Side-chain replacements in a minibinder against an Exiguobacterium globin

The target is a globin from Exiguobacterium: MLYEDLGQKDALEQLVTRFYNRVYTDDVLRPLFPPDRQRVEQAQIRFLIQLTGGPKQYDGQDERMNLAMIHRLLPIKEVHAVRWIELMTLTIEETIEDTEAATRLIERLRIGAFNVLRICDAHQNG

The starting binder is: MFEDIRRRLREFERRAGPEAREVIVSLRGTVDRFEEILREVSPERREEQIEFAEFLLGQQMNMLEILSGADREEAERIIRDFFEEVKRLLRQ

The two are predicted to dock like this:
Amino acid sequence: MLYEDLGQKDALEQLVTRFYNRVYTDDVLRPLFPPDRQRVEQAQIRFLIQLTGGPKQYDGQDERMNLAMIHRLLPIKEVHAVRWIELMTLTIEETIEDTEAATRLIERLRIGAFNVLRICDAHQNG
Amino acid sequence: MFEDIRRRLREFERRAGPEAREVIVSLRGTVDRFEEILREVSPERREEQIEFAEFLLGQQMNMLEILSGADREEAERIIRDFFEEVKRLLRQ
């Protein structure tokens, strides 16, 4: 399964730490994210564990929190979604040694970003 | 592929409240993705794609919290029917 192929929780924690080092210094994304970086990182780790088929003991209490956390963490406009995917892709490629597993993770994340972008477009254009 | 699901989404979209639009957009994107997956998935990746379908079902069910009444019930039926069909096709 993808979670094991990525290197499990330790690999996802390293990925998230490196990703948010980029986010909190990025001119495009930084203004969208709250100052409580630790809380943002913990939410993202739990999401990635679930996204990749990891153990539920981390997120088994409330499946609803995963979707709400995605909406809070993802940019609300197309430029933000594109930048988010760009930085996450770069971080995955430099952090995850198994390139085939890295590709599978990136493809799963693109569904999440595209779905959020479509929701944001409907709210703003509708 | 999934033409019945897509027709039901179009009919639902015409009559549902604005909150349902978010659910419809999210589900339509997921339908598009699994159509691609089913055309390309290798046999050794089928179980992994069933696991991913189960994750996305959970995501879609969480989105139902923004809906109530008939809109929630209709969205839930479409979501469940779609993911049942996805899993059936992956297990063939």

All structures and effects on binding described here are computed, and none has been tested by experiment.

Round 1. Binder Phe55, in helix 3, rests against target Phe47, Gln50 and Leu51. Does Phe55Leu make the binder stick better?

Prediction: No, modelled binding is far worse, and the starting design remains the current lead. No reliable bound arrangement emerges. Leucine probably cannot cover this largely nonpolar patch as the aromatic ring does.

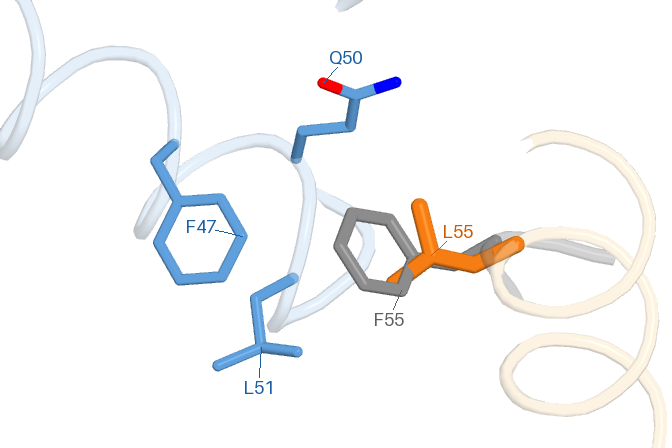
Phe55Leu beside target Phe47, Gln50 and Leu51, with the old side chain gray, the new one orange and target residues blue. Throughout, dashed lines are the polar contacts of just the one model drawn; only those that persist from model to model count as bonds in the text.

Round 2. Binder Val25, in helix 2, touches target Arg118, while binder Asn62, in helix 3, touches target Glu63 and Arg64. Does Val25Asp/Asn62His affect binding?

Prediction: It seems to: predicted binding weakens sharply, and the pair is dropped. The binder cannot be placed with confidence. A charge at a packing position or extra bulk at 62 could be responsible.

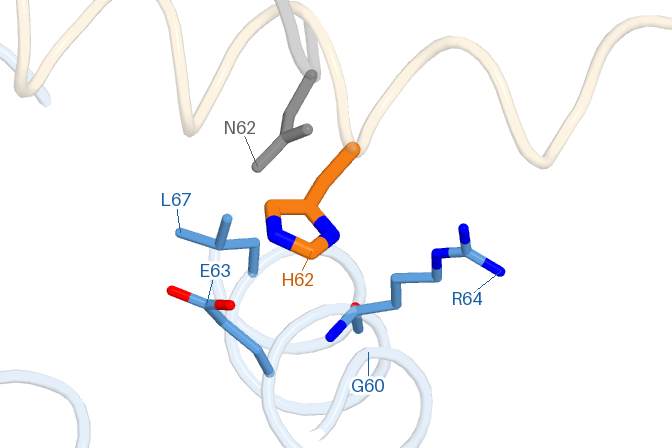
Asn62His with target Gly60, Glu63, Arg64 and Leu67.

Round 3. Binder Arg33, in helix 2, forms a salt bridge with target Glu107 and leans on target Ile111. Binder Glu47, in helix 3, grazes target Met1. Is Arg33Leu/Glu47Ser an improvement or a regression?

Prediction: A large computed improvement, making this the current lead. Leu33 gives up the salt bridge but stays against target Ile111, and Ser47 remains peripheral. Binder Ser26 now hydrogen-bonds to target Asn115 and touches Ile119, while binder Gln59 bonds to the backbone of target Leu67. Leucine may suit its nonpolar neighbour better, though this round cannot separate the two replacements.

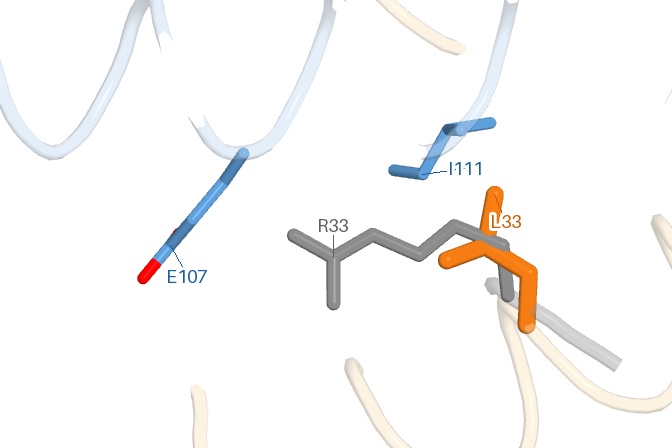
Arg33Leu with target Glu107 and Ile111.

Round 4. Binder Glu48, in helix 3, touches target Met1, hydrogen-bonds with Leu2 and Arg108, and pairs with Arg104, despite the like charge of nearby Asp5. Binder Asn62 now meets target Asn66. How does Glu48Leu/Asn62Trp affect the bound state?

Prediction: The modelled complex is strongly destabilised, and neither replacement is kept. No dependable pose is found. Leucine cannot form glutamate's salt bridge and tryptophan may crowd the target, so either could contribute.

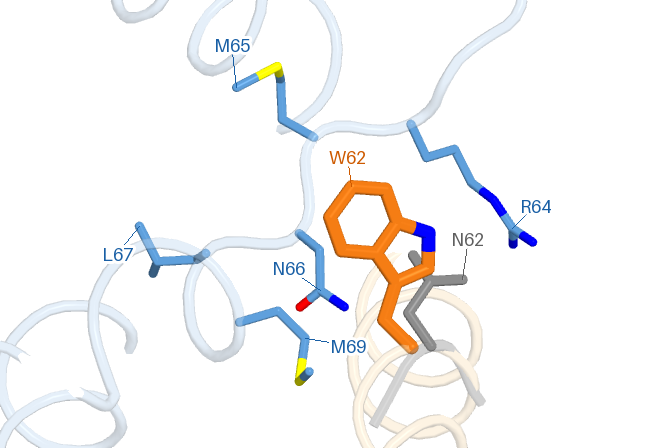
Asn62Trp overlaid on the earlier design's pose, with target Arg64, Met65, Asn66, Leu67 and Met69.

Round 5. Binder Phe52, in helix 3, lies against target Arg108 and Ile111. What does Phe52Ser do to binding?

Prediction: It greatly weakens expected binding, so Phe52 stays. The variant has no convincing placement, probably because small, polar serine leaves a gap where the ring covered the target helix.

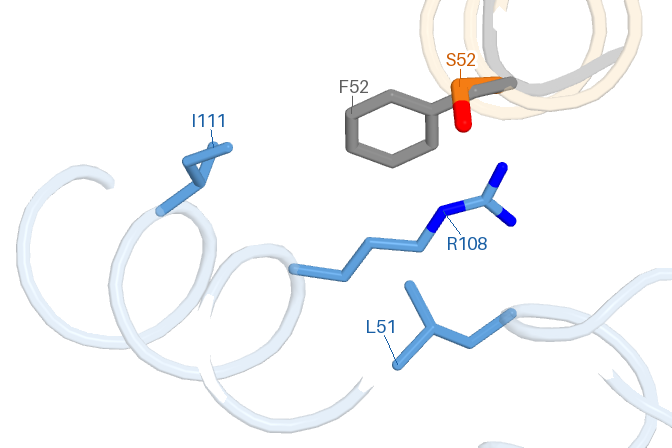
Phe52Ser overlaid on the earlier design's pose, with target Leu51, Arg108 and Ile111.

Round 6. Binder Asn62 sits against Asn66 in a target loop. Is Asn62Gly predicted to improve on the current lead?

Prediction: Yes, it is an improvement and is carried forward. Gly62 only brushes target Asn66 and Met69, while binder Ile66 gains contact with target Arg72. Removing the side chain may let this end of helix 3 settle closer.

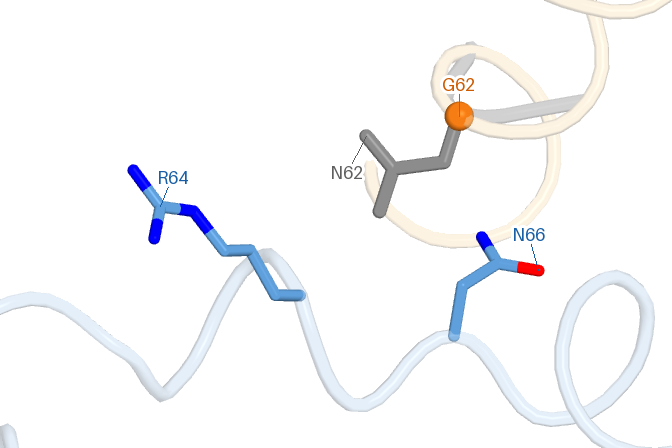
Asn62Gly with target Arg64 and Asn66.

Round 7. Binder Gly62 makes only glancing contact with target Asn66 and Met69. Does Gly62Lys give a tighter hold?

Prediction: No, computed binding is much worse, and glycine is retained. Lys62 and binder Gln59 both press on target Asn66, but binder Ile66 loses target Arg72. The long side chain plausibly props the surfaces apart.

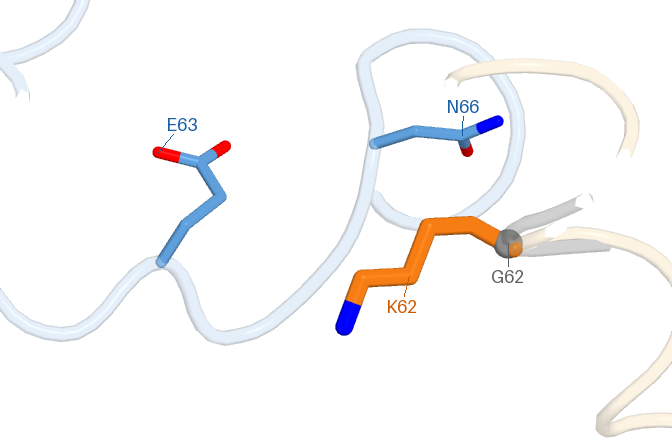
Gly62Lys with target Glu63 and Asn66.

Round 8. Binder Ser47 has no lasting contact with the target. Does Ser47Glu, which restores the starting residue, affect binding?

Prediction: It doesn't appear to in the model, and Ser47 stays. Glutamate merely skims target Met1. This suggests that the gain in round 3 comes mainly from Arg33Leu.

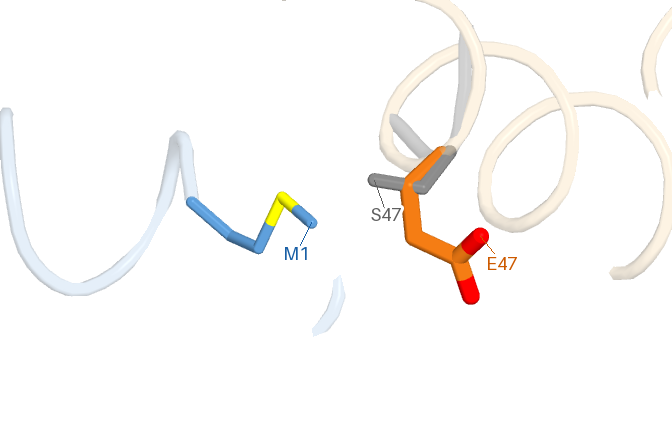
Ser47Glu with target Met1.

Round 9. Binder Thr30, in helix 2, does not consistently touch the target. Is Thr30Asn an improvement or a regression?

Prediction: Neither; it is predicted to perform on par and is not adopted. Asparagine also finds no regular partner, which probably explains why this polar exchange matters little.

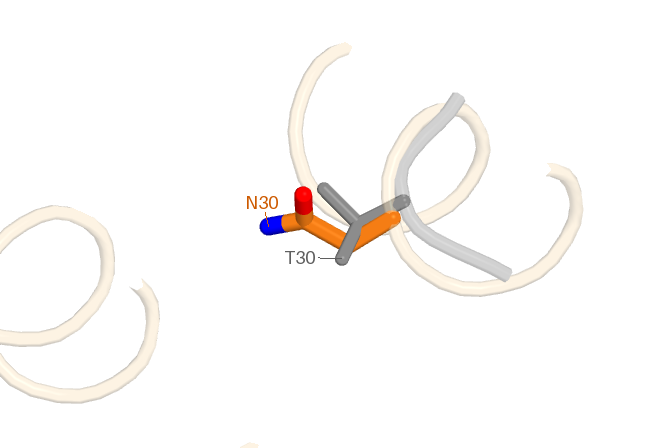
Thr30Asn, with no target residue close enough to draw.

Round 10. Binder Glu40, further along helix 2, also lacks a steady target partner. What impact does Glu40Arg have on the bound state?

Prediction: Its computed stability is essentially unaltered, and the current lead stands. Arg40 does not engage the target either, so the charge reversal is presumably too remote to count.

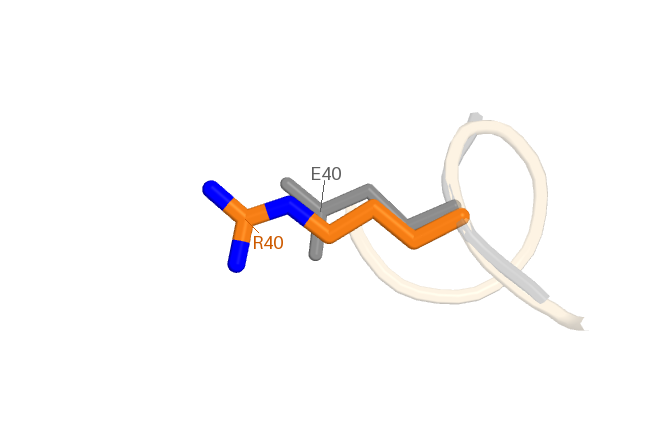
Glu40Arg, with no target residue near enough to show.

Round 11. Binder Glu22, in helix 2, forms a salt bridge with target Arg72, hydrogen-bonds to His123 and nestles against Ile119, Ala122 and His123. What does Glu22Phe do to binding?

Prediction: It weakens predicted binding and is set aside. The ring touches the same target residues plus Met69, but without the polar bonds. Binder Arg21, Met63 and Ile66 also lose their respective contacts with target Asn125, Ile119 and Arg72. Added bulk seems a poor trade for matched charge here.

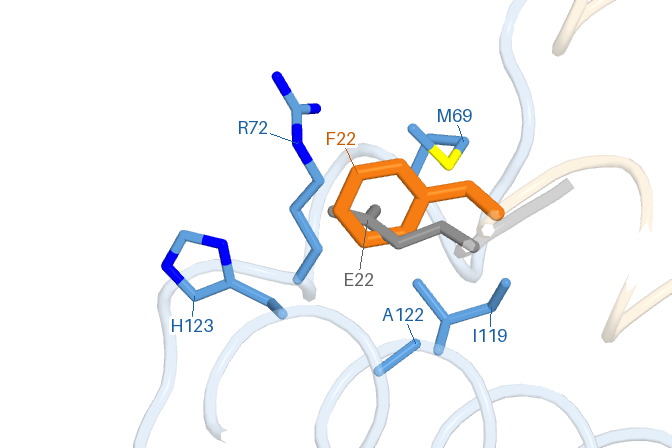
Glu22Phe with target Met69, Arg72, Ile119, Ala122 and His123.

Round 12. Binder Met63, in helix 3, contacts target Ala68 and Ile119. Is Met63Leu expected to improve on the current lead?

Prediction: No, the two are roughly equal, and methionine stays. Leucine keeps target Ala68 but not Ile119, suggesting that a shorter nonpolar side chain suffices.

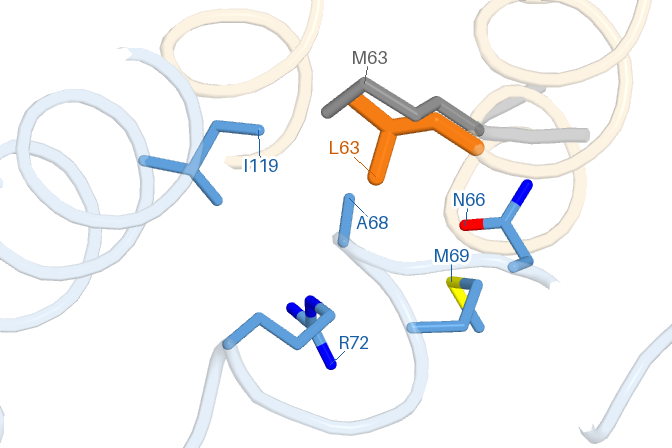
Met63Leu with target Asn66, Ala68, Met69, Arg72 and Ile119.

Round 13. Binder Leu33 rests on target Ile111. Does Leu33Ala make the binder stick better?

Prediction: Yes, modelled binding improves, and this becomes the current lead. Alanine still reaches target Ile111, and binder Glu48 gains packing against target Leu2. A methyl group may provide the nonpolar contact while allowing a closer fit.

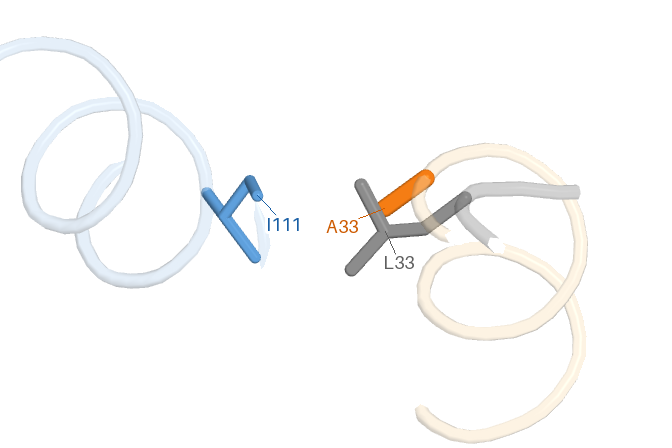
Leu33Ala with target Ile111.

Round 14. Binder Phe52 still covers target Arg108 and Ile111. Does Phe52Pro affect binding?

Prediction: It seems to: computed binding falls steeply, and the replacement is discarded. No trustworthy pose results. As with serine, losing the ring is a likely cause, and proline may also distort helix 3.

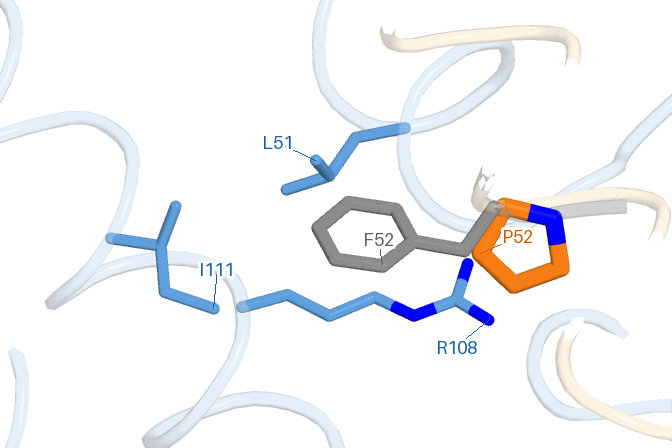
Phe52Pro overlaid on the earlier design's pose, with target Leu51, Arg108 and Ile111.

Round 15. Binder Glu22 engages target Arg72, Ile119 and His123. Binder Gln59, in helix 3, hydrogen-bonds to the target backbone at Met65 and Leu67, and through its own backbone to target Asn66. Is Glu22Asp/Gln59Trp an improvement or a regression?

Prediction: A regression in the model, so neither is kept. Asp22 preserves glutamate's contacts. Trp59 trades glutamine's bonds for packing against target Phe47, Leu67, Ala68 and Val116 and a hydrogen bond to Asn115. Binder Ser26 and Thr30 gain bonds to target Asn115, as does binder Glu54 to target Arg64, while binder Glu48 loses its packing with target Leu2. The lost backbone bonds may outweigh these gains, but the shorter acid at 22 could also contribute.

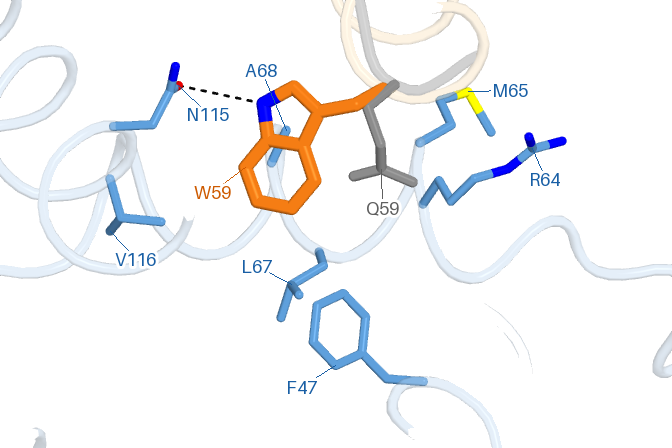
Gln59Trp with target Phe47, Arg64, Met65, Leu67, Ala68, Asn115 and Val116.

Round 16. Binder Glu51, in helix 3, touches target Met1 and Gly53, hydrogen-bonds to the latter's backbone and forms a salt bridge with target Arg108. How does Glu51Ile affect the bound state?

Prediction: The modelled complex is greatly destabilised, and Glu51 stays. The binder shifts position, with Ile51 against target Leu51 and Arg108. From this round alone, the cause could be either the lost polar bonds or the branched side chain.

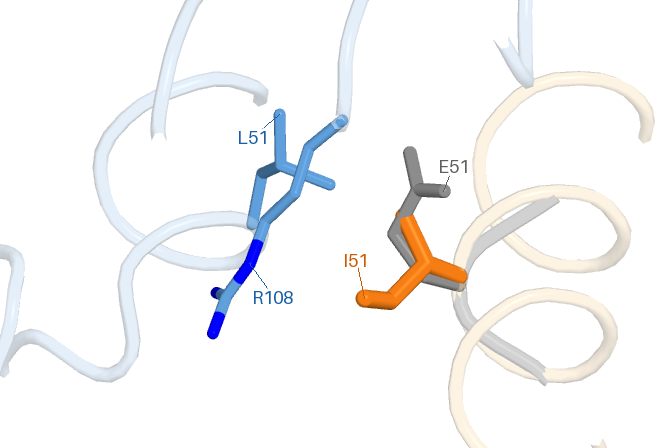
Glu51Ile with target Leu51 and Arg108, the old binder overlaid on the new pose.

Round 17. Binder Glu51 again starts out against target Met1, Gly53 and Arg108. What does Glu51Gly do to binding?

Prediction: Nothing notable; predicted binding holds steady, and the current lead is unchanged. Gly51 has no persistent contact, while binder Phe52 gains target Leu51 and binder Met61 gains target Gln61. Glutamate's bonds thus appear dispensable, and isoleucine's penalty more likely reflects its shape.

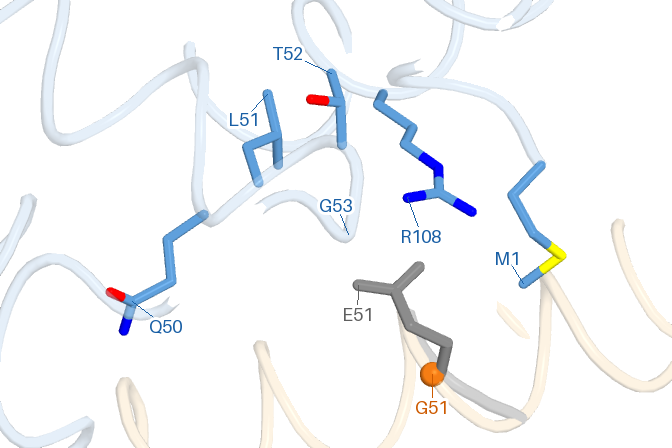
Glu51Gly with target Met1, Gln50, Leu51, Thr52, Gly53 and Arg108.

The best design overall comes from round 13. It differs from the start by Arg33Ala/Glu47Ser/Asn62Gly and is predicted to bind far better, with a confidently modelled interface: MFEDIRRRLREFERRAGPEAREVIVSLRGTVDAFEEILREVSPERRSEQIEFAEFLLGQQMGMLEILSGADREEAERIIRDFFEEVKRLLRQ

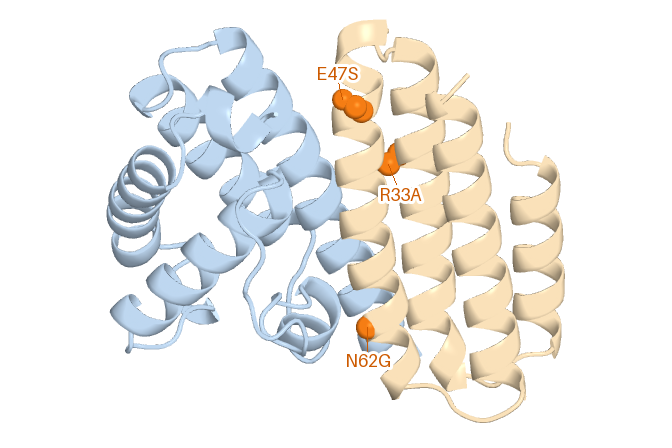
The final complex, with the target pale blue, the binder pale orange and side chains that differ from the start as orange spheres.

What does this target want from a binder? The predictions favor aromatic rings on helix 3, with binder Phe52 against target Arg108 and Ile111, and binder Phe55 against target Phe47, Gln50 and Leu51. They also favor an acid at binder position 22, facing target Arg72 and His123, and small residues where space seems tight: alanine at 33 and glycine at 62. Binder Val25, Glu48 and Gln59 supply nonpolar packing, charge pairing and bonds to the target backbone, respectively, and look worth keeping, although each is replaced only alongside another residue.

Binder positions 30, 40, 47 and 63 tolerate the replacements tried, and 51 accepts glutamate or glycine. The predictions argue against removing either ring, and against phenylalanine at 22, isoleucine at 51 or lysine at 62, even where these make new contacts.